# Substitutions in a minibinder against a DUF192 domain

Target, a DUF192 domain-containing protein from Syntrophothermus: MLVINLTRNQVLAERAVYAGTFWSRFRGWMGKKTAEFGEALLLDPCRSVHTFWMRFPIDVVFVSADGLVVHVIEKMEPFRFSPVVRRAKLVIELPPGVVSRTGTRAGDRLMLQNSGGIFL

Starting binder, 73 residues: MLTYKEQFLQMLKELREIAKELESKGENSKYSKKLKAIVAMGSHAYLNDADDATEEDFKKLIEFMKKKLKEEN

Folding the sequences together gives this model.
């Protein structure tokens, strides 16, 4: 799955994994040793994340149902909770530094695309 | 016989009470911190994400929490 920041004309991920089940969202990236640029995890539905038992920090992007970035957390450390972001419908977990490198911020518009077409 | 959801909620309740007791004694061990983390994660998942959770999901949550309790760290 491809994640594009349309506002910045930047690719956030080429190999995003969709986590639409309770267990996949709960597990997230727990136990993963590293995340490389191009990877992402899409948590849907989701308005709040945790980083308990993660091995590295992550960038976190909160997205509304219509694809608007509503909140961003850069380098969220392990063993933390995010706030509950009421406007969010889904959350994108990214390797640390992706938000900074792409200039992604609240107000930006994203497009999510899989092999079957545009997802969001 | 309790469903896995009921077993999960009962386990959270019991772990929460143990965590409260340890905190009231000023306990701040590795075990106490781990217990608080497990309770916090389980509570967060139930309150924020469990609308679509199945019995198998709750079984996996129980197994996860038991595994974390048994780990040295």
């Amino acid at each position: 799955m491809l994640v594009i920041n349309l506002t910045r004309n930047q690719v956030l991920a080429e190999r995003a994994v969709y986590a639409g089940t309770f267990w996949s969202r709960f597990r997230g990236w727990m136990g993963k040793k590293t995340a490389e640029f191009g990877e992402a995890l899409l948590l849907d539905p989701c308005r709040s994340v945790h980083t308990f038992w993660m091995r590295f920090p992550i960038d976190v992007v909160f997205v509304s149902a219509d694809g608007l970035v509503v909140h961003v957390i850069e380098k969220m450390e392990p063993f933390r909770f995010s706030p509950v972001v009421r406007r969010a419908k889904l959350v994108i977990e990214l390797p640390p530094g992706v938000v900074s490198r792409t200039g992604t911020r609240a107000g930006d518009r994203l497009m999510l695309q899989n092999s079957g077409g545009i997802f969001l | 016989m309790l469903t896995y959801k009921e077993q999960f909620l009962q386990m959270l309740k019991e772990l929460r009470e143990i965590a409260k007791e340890l905190e009231s004694k000023g306990e701040n061990s590795k075990y106490s911190k781990k217990l608080k983390a497990i309770v916090a994660m389980g509570s967060h998942a139930y309150l924020n994400d469990a609308d679509d959770a199945t019995e198998e999901d709750f079984k996996k949550l129980i197994e996860f929490m038991k595994k974390k309790l048994k780990e040295e760290n």

The site was largely aromatic. A target helix supplied Phe22, Trp23, Arg25 and Phe26, while loops supplied Met30, Ser48, Val49, His50, Phe52, Trp53 and Phe81. The binder met them with helices 2 and 3 and the connecting loop.

All structures and outcomes here were computed, not measured. Each mutant was compared with the parent, the best design up to that point, and every substituted position belongs to the binder.

## Helices 2 and 3 at the aromatic patch

The first mutant was Met41→Trp + Asp49→Trp. In helix 2, Met41 lay against target Phe26, Met30, His50, Phe52 and Trp53, while Asp49 touched Phe22 and formed a salt bridge with Arg25. The pair was predicted to weaken binding greatly. Trp41 reached Trp23 but lost Met30, and Trp49 traded the salt bridge for nonpolar contacts. Two large rings may have crowded the interface, though their effects could not be separated.

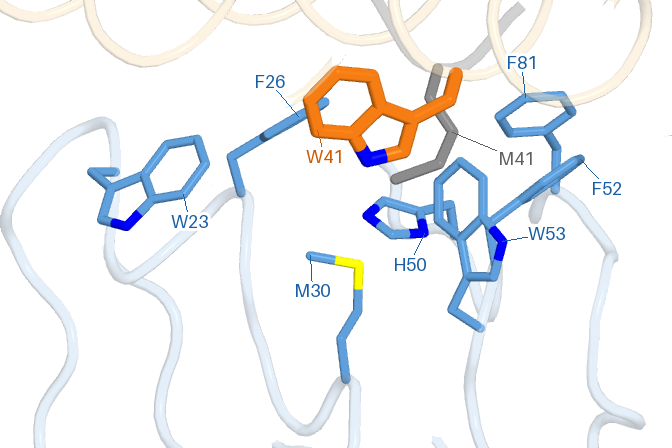
Met41→Trp among target Trp23, Phe26, Met30, His50, Phe52 and Trp53, with the old side chain gray, the new one orange and target residues blue. In every panel, a dashed line is a polar contact in that particular model; only those that persist from model to model count as bonds in the text.

Asp57→Pro altered a helix 3 residue that rested on target Phe22. It scored far below the parent, and no reliable bound arrangement emerged. Proline lacks both the charge and the backbone NH, and may have disturbed the helix.

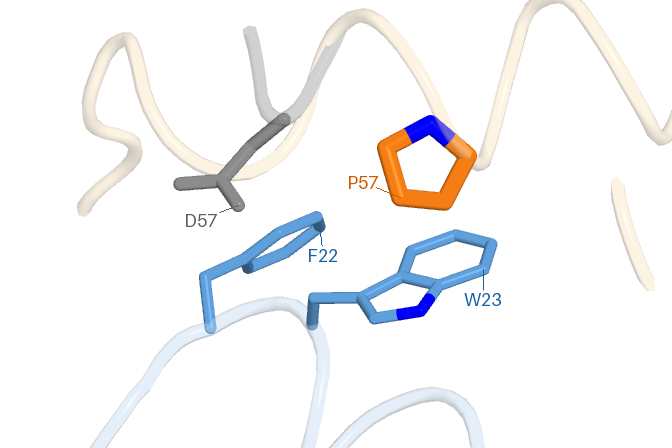
Asp57→Pro, overlaid on the parent's pose, near target Phe22 and Trp23.

Ala50→Val + Lys60→Glu changed a loop residue that grazed target Phe22 and a helix 3 lysine lying against Trp23. The mutant was far inferior by the score. Both contacts persisted, although Met41 lost target His50. Lysine's positive charge may suit the tryptophan ring better than a carboxylate, but the valine could also have contributed.

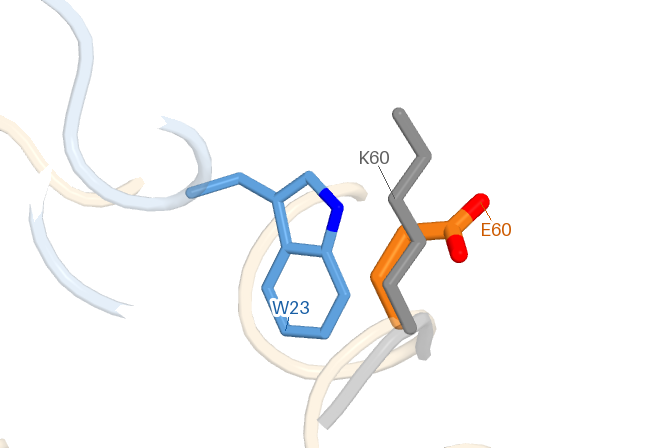
Lys60→Glu beside target Trp23.

Next came Asp57→Trp + Leu61→Met, at the Phe22 contact and at a helix 3 leucine nestled among target Phe22, Trp23 and Phe26. This was predicted to destabilize the complex severely. The binder could not be placed with confidence, so crowding by the tryptophan was only a possible explanation.

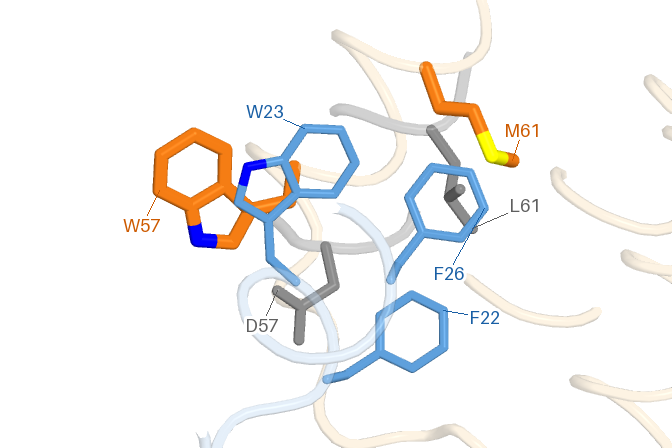
Asp57→Trp + Leu61→Met, overlaid on the parent's pose, with target Phe22, Trp23 and Phe26.

Ala37→Val enlarged a helix 2 residue facing target Phe52 and Trp53. It scored level with the parent, which was retained. Valine kept both contacts, while Ile38 lost Trp53 and Met41 lost Met30, suggesting that a little extra bulk fitted without adding anything overall.

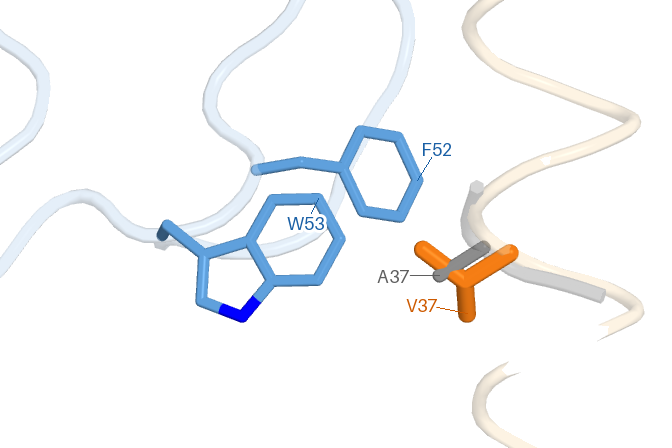
Ala37→Val against target Phe52 and Trp53.

Met41→Asp put a charge where methionine had joined target Phe26, Met30, His50, Phe52 and Trp53. Predicted binding weakened sharply. Aspartate hydrogen-bonded to His50 and Trp53 but no longer reached Met30, and the Asp49 salt bridge disappeared. The new bonds probably could not repay the cost of burying a carboxylate in place of a flexible, nonpolar chain.

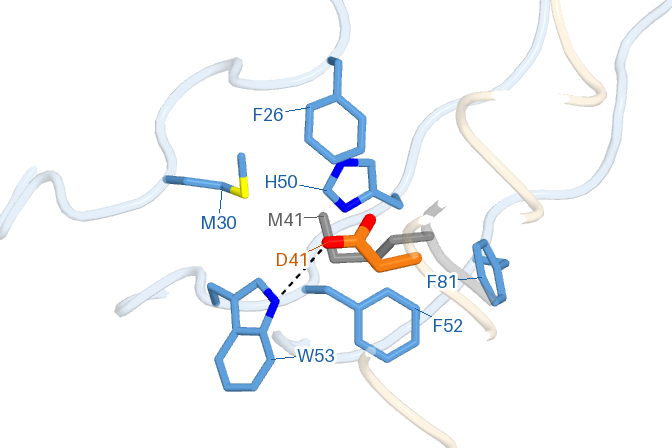
Met41→Asp among target Phe26, Met30, His50, Phe52 and Trp53.

Ala45→Gly + Leu61→Tyr involved two residues that packed against target Phe22 and Phe26, with Leu61 also touching Trp23. The mutant scored below the parent. Gly45 only brushed Phe22, and Tyr61 lost Trp23. Either a poorer fit or glycine's weak helix preference could have outweighed a new hydrogen bond from Asp57 to the Trp23 backbone.

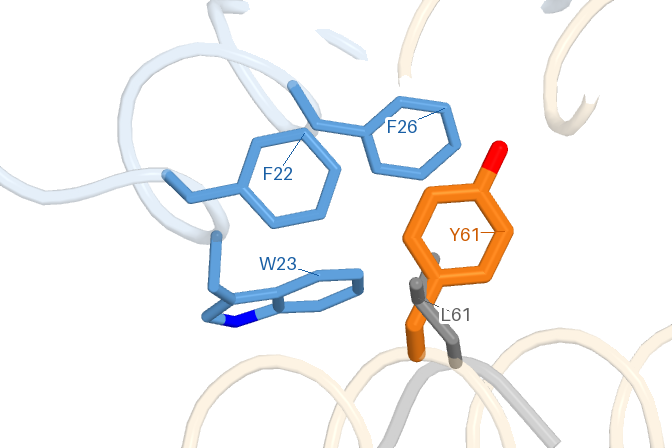
Leu61→Tyr with target Phe22, Trp23 and Phe26.

Lys68→Gln replaced a helix 3 side chain lying along target Trp53. It was inferior by the score. Glutamine kept that contact and added a hydrogen bond to Trp53, so the contacts alone did not explain the decline. The ring may have favored lysine's length or positive charge.

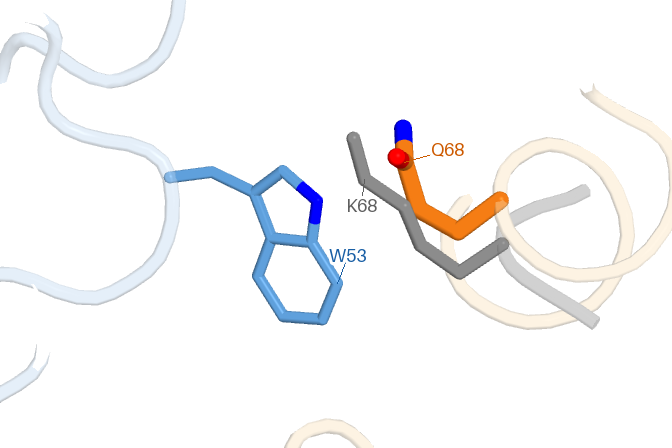
Lys68→Gln beside target Trp53.

## Helix 2 and its surroundings

His44→Trp changed a helix 2 residue that hydrogen-bonded to target Ser48 and packed against Ser48, Val49 and Phe81. It was predicted to strengthen binding and became the parent. Tryptophan preserved those interactions and added His50, although Ala45 lost Phe22 and Asp49 lost a backbone hydrogen bond with Arg25. The larger ring probably covered the loop surface more fully while still offering an NH donor.

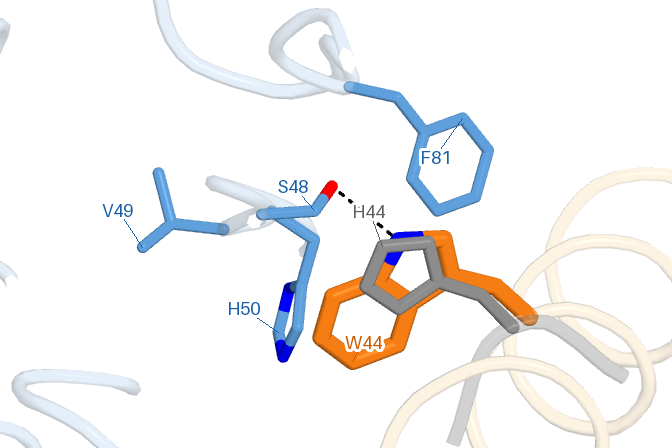
His44→Trp against target Ser48, Val49, His50 and Phe81.

Ile38→Val + Met65→Gly shortened a helix 2 residue touching target Trp53 and a helix 3 residue with no consistent target contact. The mutant was superior by the score, and both substitutions were carried forward. Val38 now only skimmed Trp53, Gly65 stayed clear of the target, and Ala45 regained Phe22. The helices may have settled differently, but neither substitution could be credited alone.

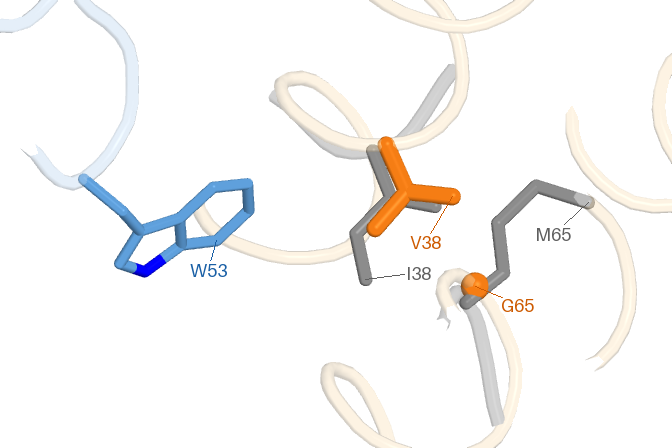
Ile38→Val + Met65→Gly, shown with target Trp53.

Asp49→Gly removed the side chain that touched target Phe22 and paired with Arg25. The score was essentially unchanged, and the parent stayed. Glycine made only a backbone hydrogen bond with Arg25. This salt bridge therefore seemed dispensable, perhaps because binder Asp52 also paired with that arginine.

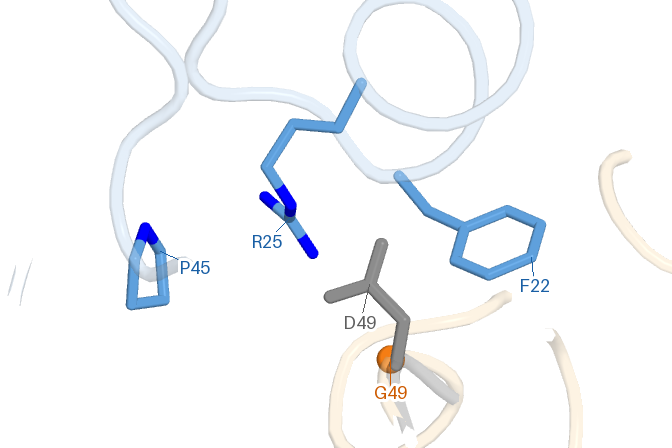
Asp49→Gly near target Phe22, Arg25 and Pro45.

Asn28→Thr altered a loop residue with no lasting target contact. It scored on a par with the parent and was not kept. Threonine also stayed away from the target, consistent with a position outside the interface.

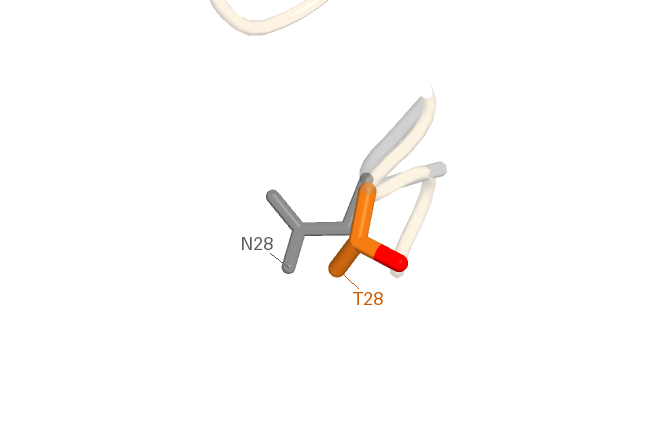
Asn28→Thr, with no target residue near enough to be drawn.

## Around target Phe22 and the loop surfaces

Asp57→Asn + Lys60→Trp changed helix 3 contacts with target Phe22 and Trp23, respectively. The pair was predicted to destabilize the complex greatly. Both contacts remained and Trp60 reached Phe26, but binder Leu61 lost Trp23, and Phe64 lost Trp23 and Phe26. The new ring may have displaced its neighbors, although the missing charge at 57 could also have mattered.

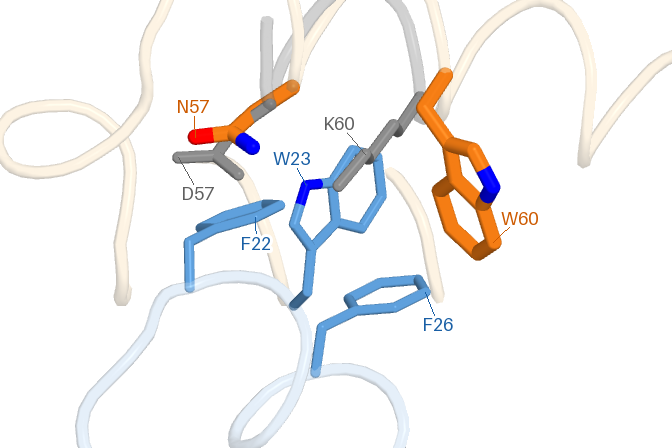
Asp57→Asn + Lys60→Trp with target Phe22, Trp23 and Phe26.

Asp49→Leu + Asp57→Glu replaced two aspartates flanking target Phe22, the first also paired with Arg25. The mutant scored far below the parent. Leu49 touched Phe22, Arg25 and Phe26, and Glu57 kept Phe22, but Ala45 lost Phe22 and Leu61 lost Trp23. Since glycine had been tolerated at 49, added bulk at either position seemed a likelier cause than the lost salt bridge.

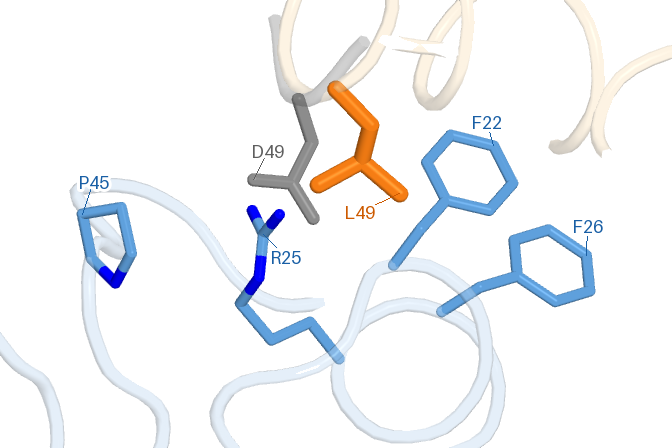
Asp49→Leu beside target Phe22, Arg25, Phe26 and Pro45.

Ala53→Leu enlarged a loop residue resting on target Phe22. It was predicted to weaken binding. Leucine still touched the ring, but binder Asp52 lost its salt bridge and Leu61 lost Trp23. The longer side chain may have pushed this part of the binder outward.

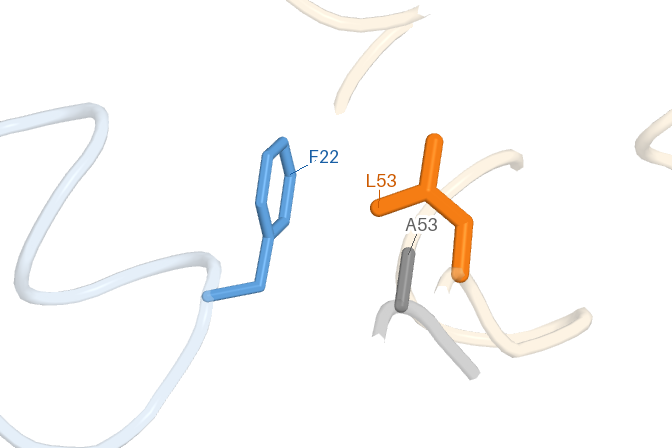
Ala53→Leu against target Phe22.

Ala37→Tyr returned to the helix 2 position facing target Phe52 and Trp53. This mutant was inferior by the score. Tyrosine kept both contacts and reached Phe79, but Met41 lost His50, Ala45 lost Phe22, and the Asp49 salt bridge broke. A space that accepted valine apparently could not take a ring without shifting the helix.

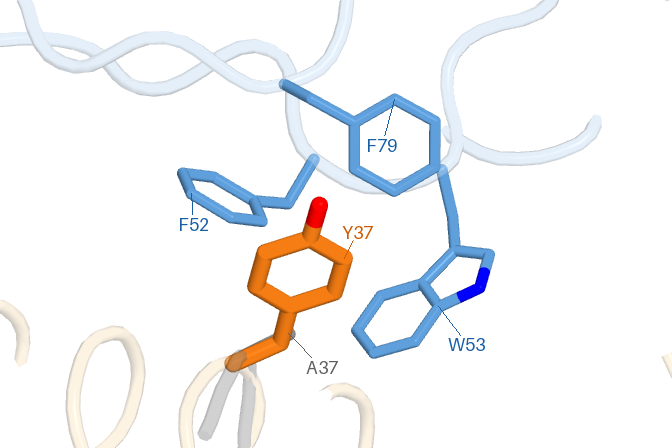
Ala37→Tyr with target Phe52, Trp53 and Phe79.

Asp52→Asn neutralized the loop residue that formed a salt bridge with target Arg25. Predicted binding was about the same, and the parent was retained. Asparagine made only glancing contacts with Phe22, Arg25 and Pro45, and Ala45 lost Phe22. As with Asp49→Gly, one acidic partner for the arginine may have been enough.

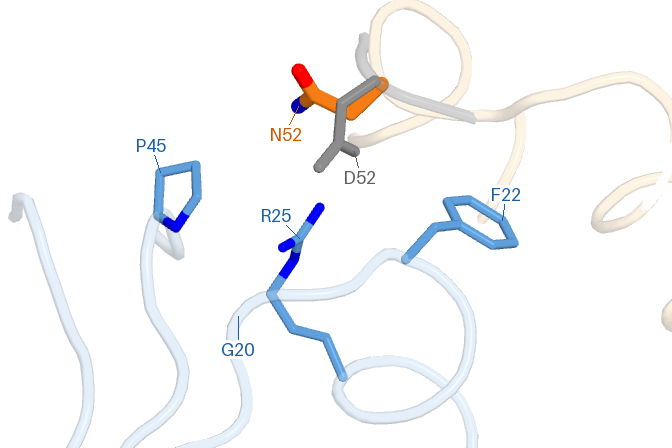
Asp52→Asn near target Gly20, Phe22, Arg25 and Pro45.

Trp44→Ile + Asp57→Asn changed the ring covering target Ser48, Val49, His50 and Phe81, together with the aspartate on Phe22. The mutant scored far below the parent. Both positions kept their packing partners, but isoleucine could not hydrogen-bond to Ser48, and Phe64 lost Trp23. The missing bond may have mattered, though Asn57 had already appeared in another steep decline.

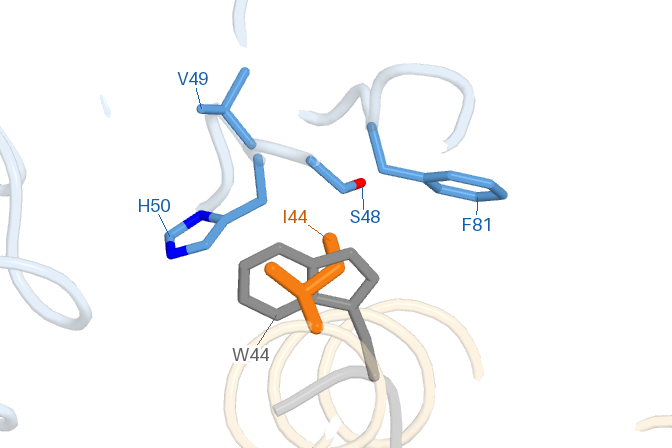
Trp44→Ile against target Ser48, Val49, His50 and Phe81.

## What the target wants from a binder

The best design carried Ile38→Val + His44→Trp + Met65→Gly. It scored far above the starting binder and had a confidently predicted interface.

Final sequence: MLTYKEQFLQMLKELREIAKELESKGENSKYSKKLKAVVAMGSWAYLNDADDATEEDFKKLIEFGKKKLKEEN

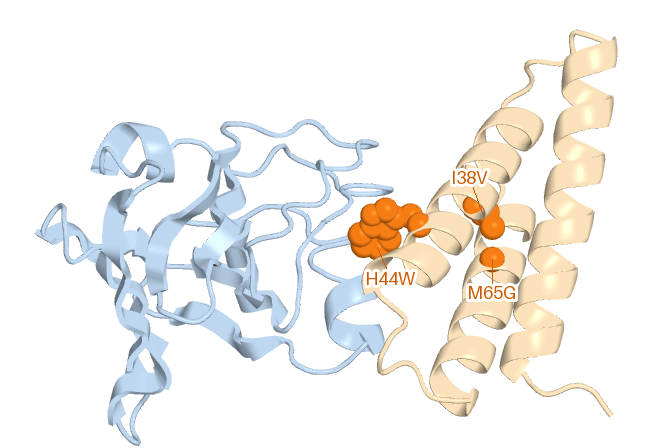
The final complex, with the target pale blue, the binder pale orange and side chains that differ from the start as orange spheres.

The predictions favored a flexible, nonpolar side chain at binder position 41, where methionine spanned target Phe26, Met30, His50, Phe52 and Trp53. Binder Leu61 and Phe64 extended this hydrophobic core to the target helix, though Phe64 was never varied. At 44 they favored a large ring able to donate a hydrogen bond to target Ser48, and His44→Trp was the only gain traced to a single substitution.

Around that core, the predictions favored small residues at binder positions 37 and 53, and probably alanine at 45. Lysine was preferred to glutamine at 68 beside target Trp53, and appeared to suit 60 beside Trp23, although 60 was only changed in pairs. Asp57 looked worth preserving: every mutant that replaced it fell far behind, though only proline was tested alone. Either salt bridge to target Arg25 could be given up, but removing both side chains was untested.

The changes to avoid, by these predictions, were a buried acid at 41, proline at 57 and extra bulk around target Phe22 and Trp23. New contacts and hydrogen bonds often failed to help when existing packing was lost elsewhere.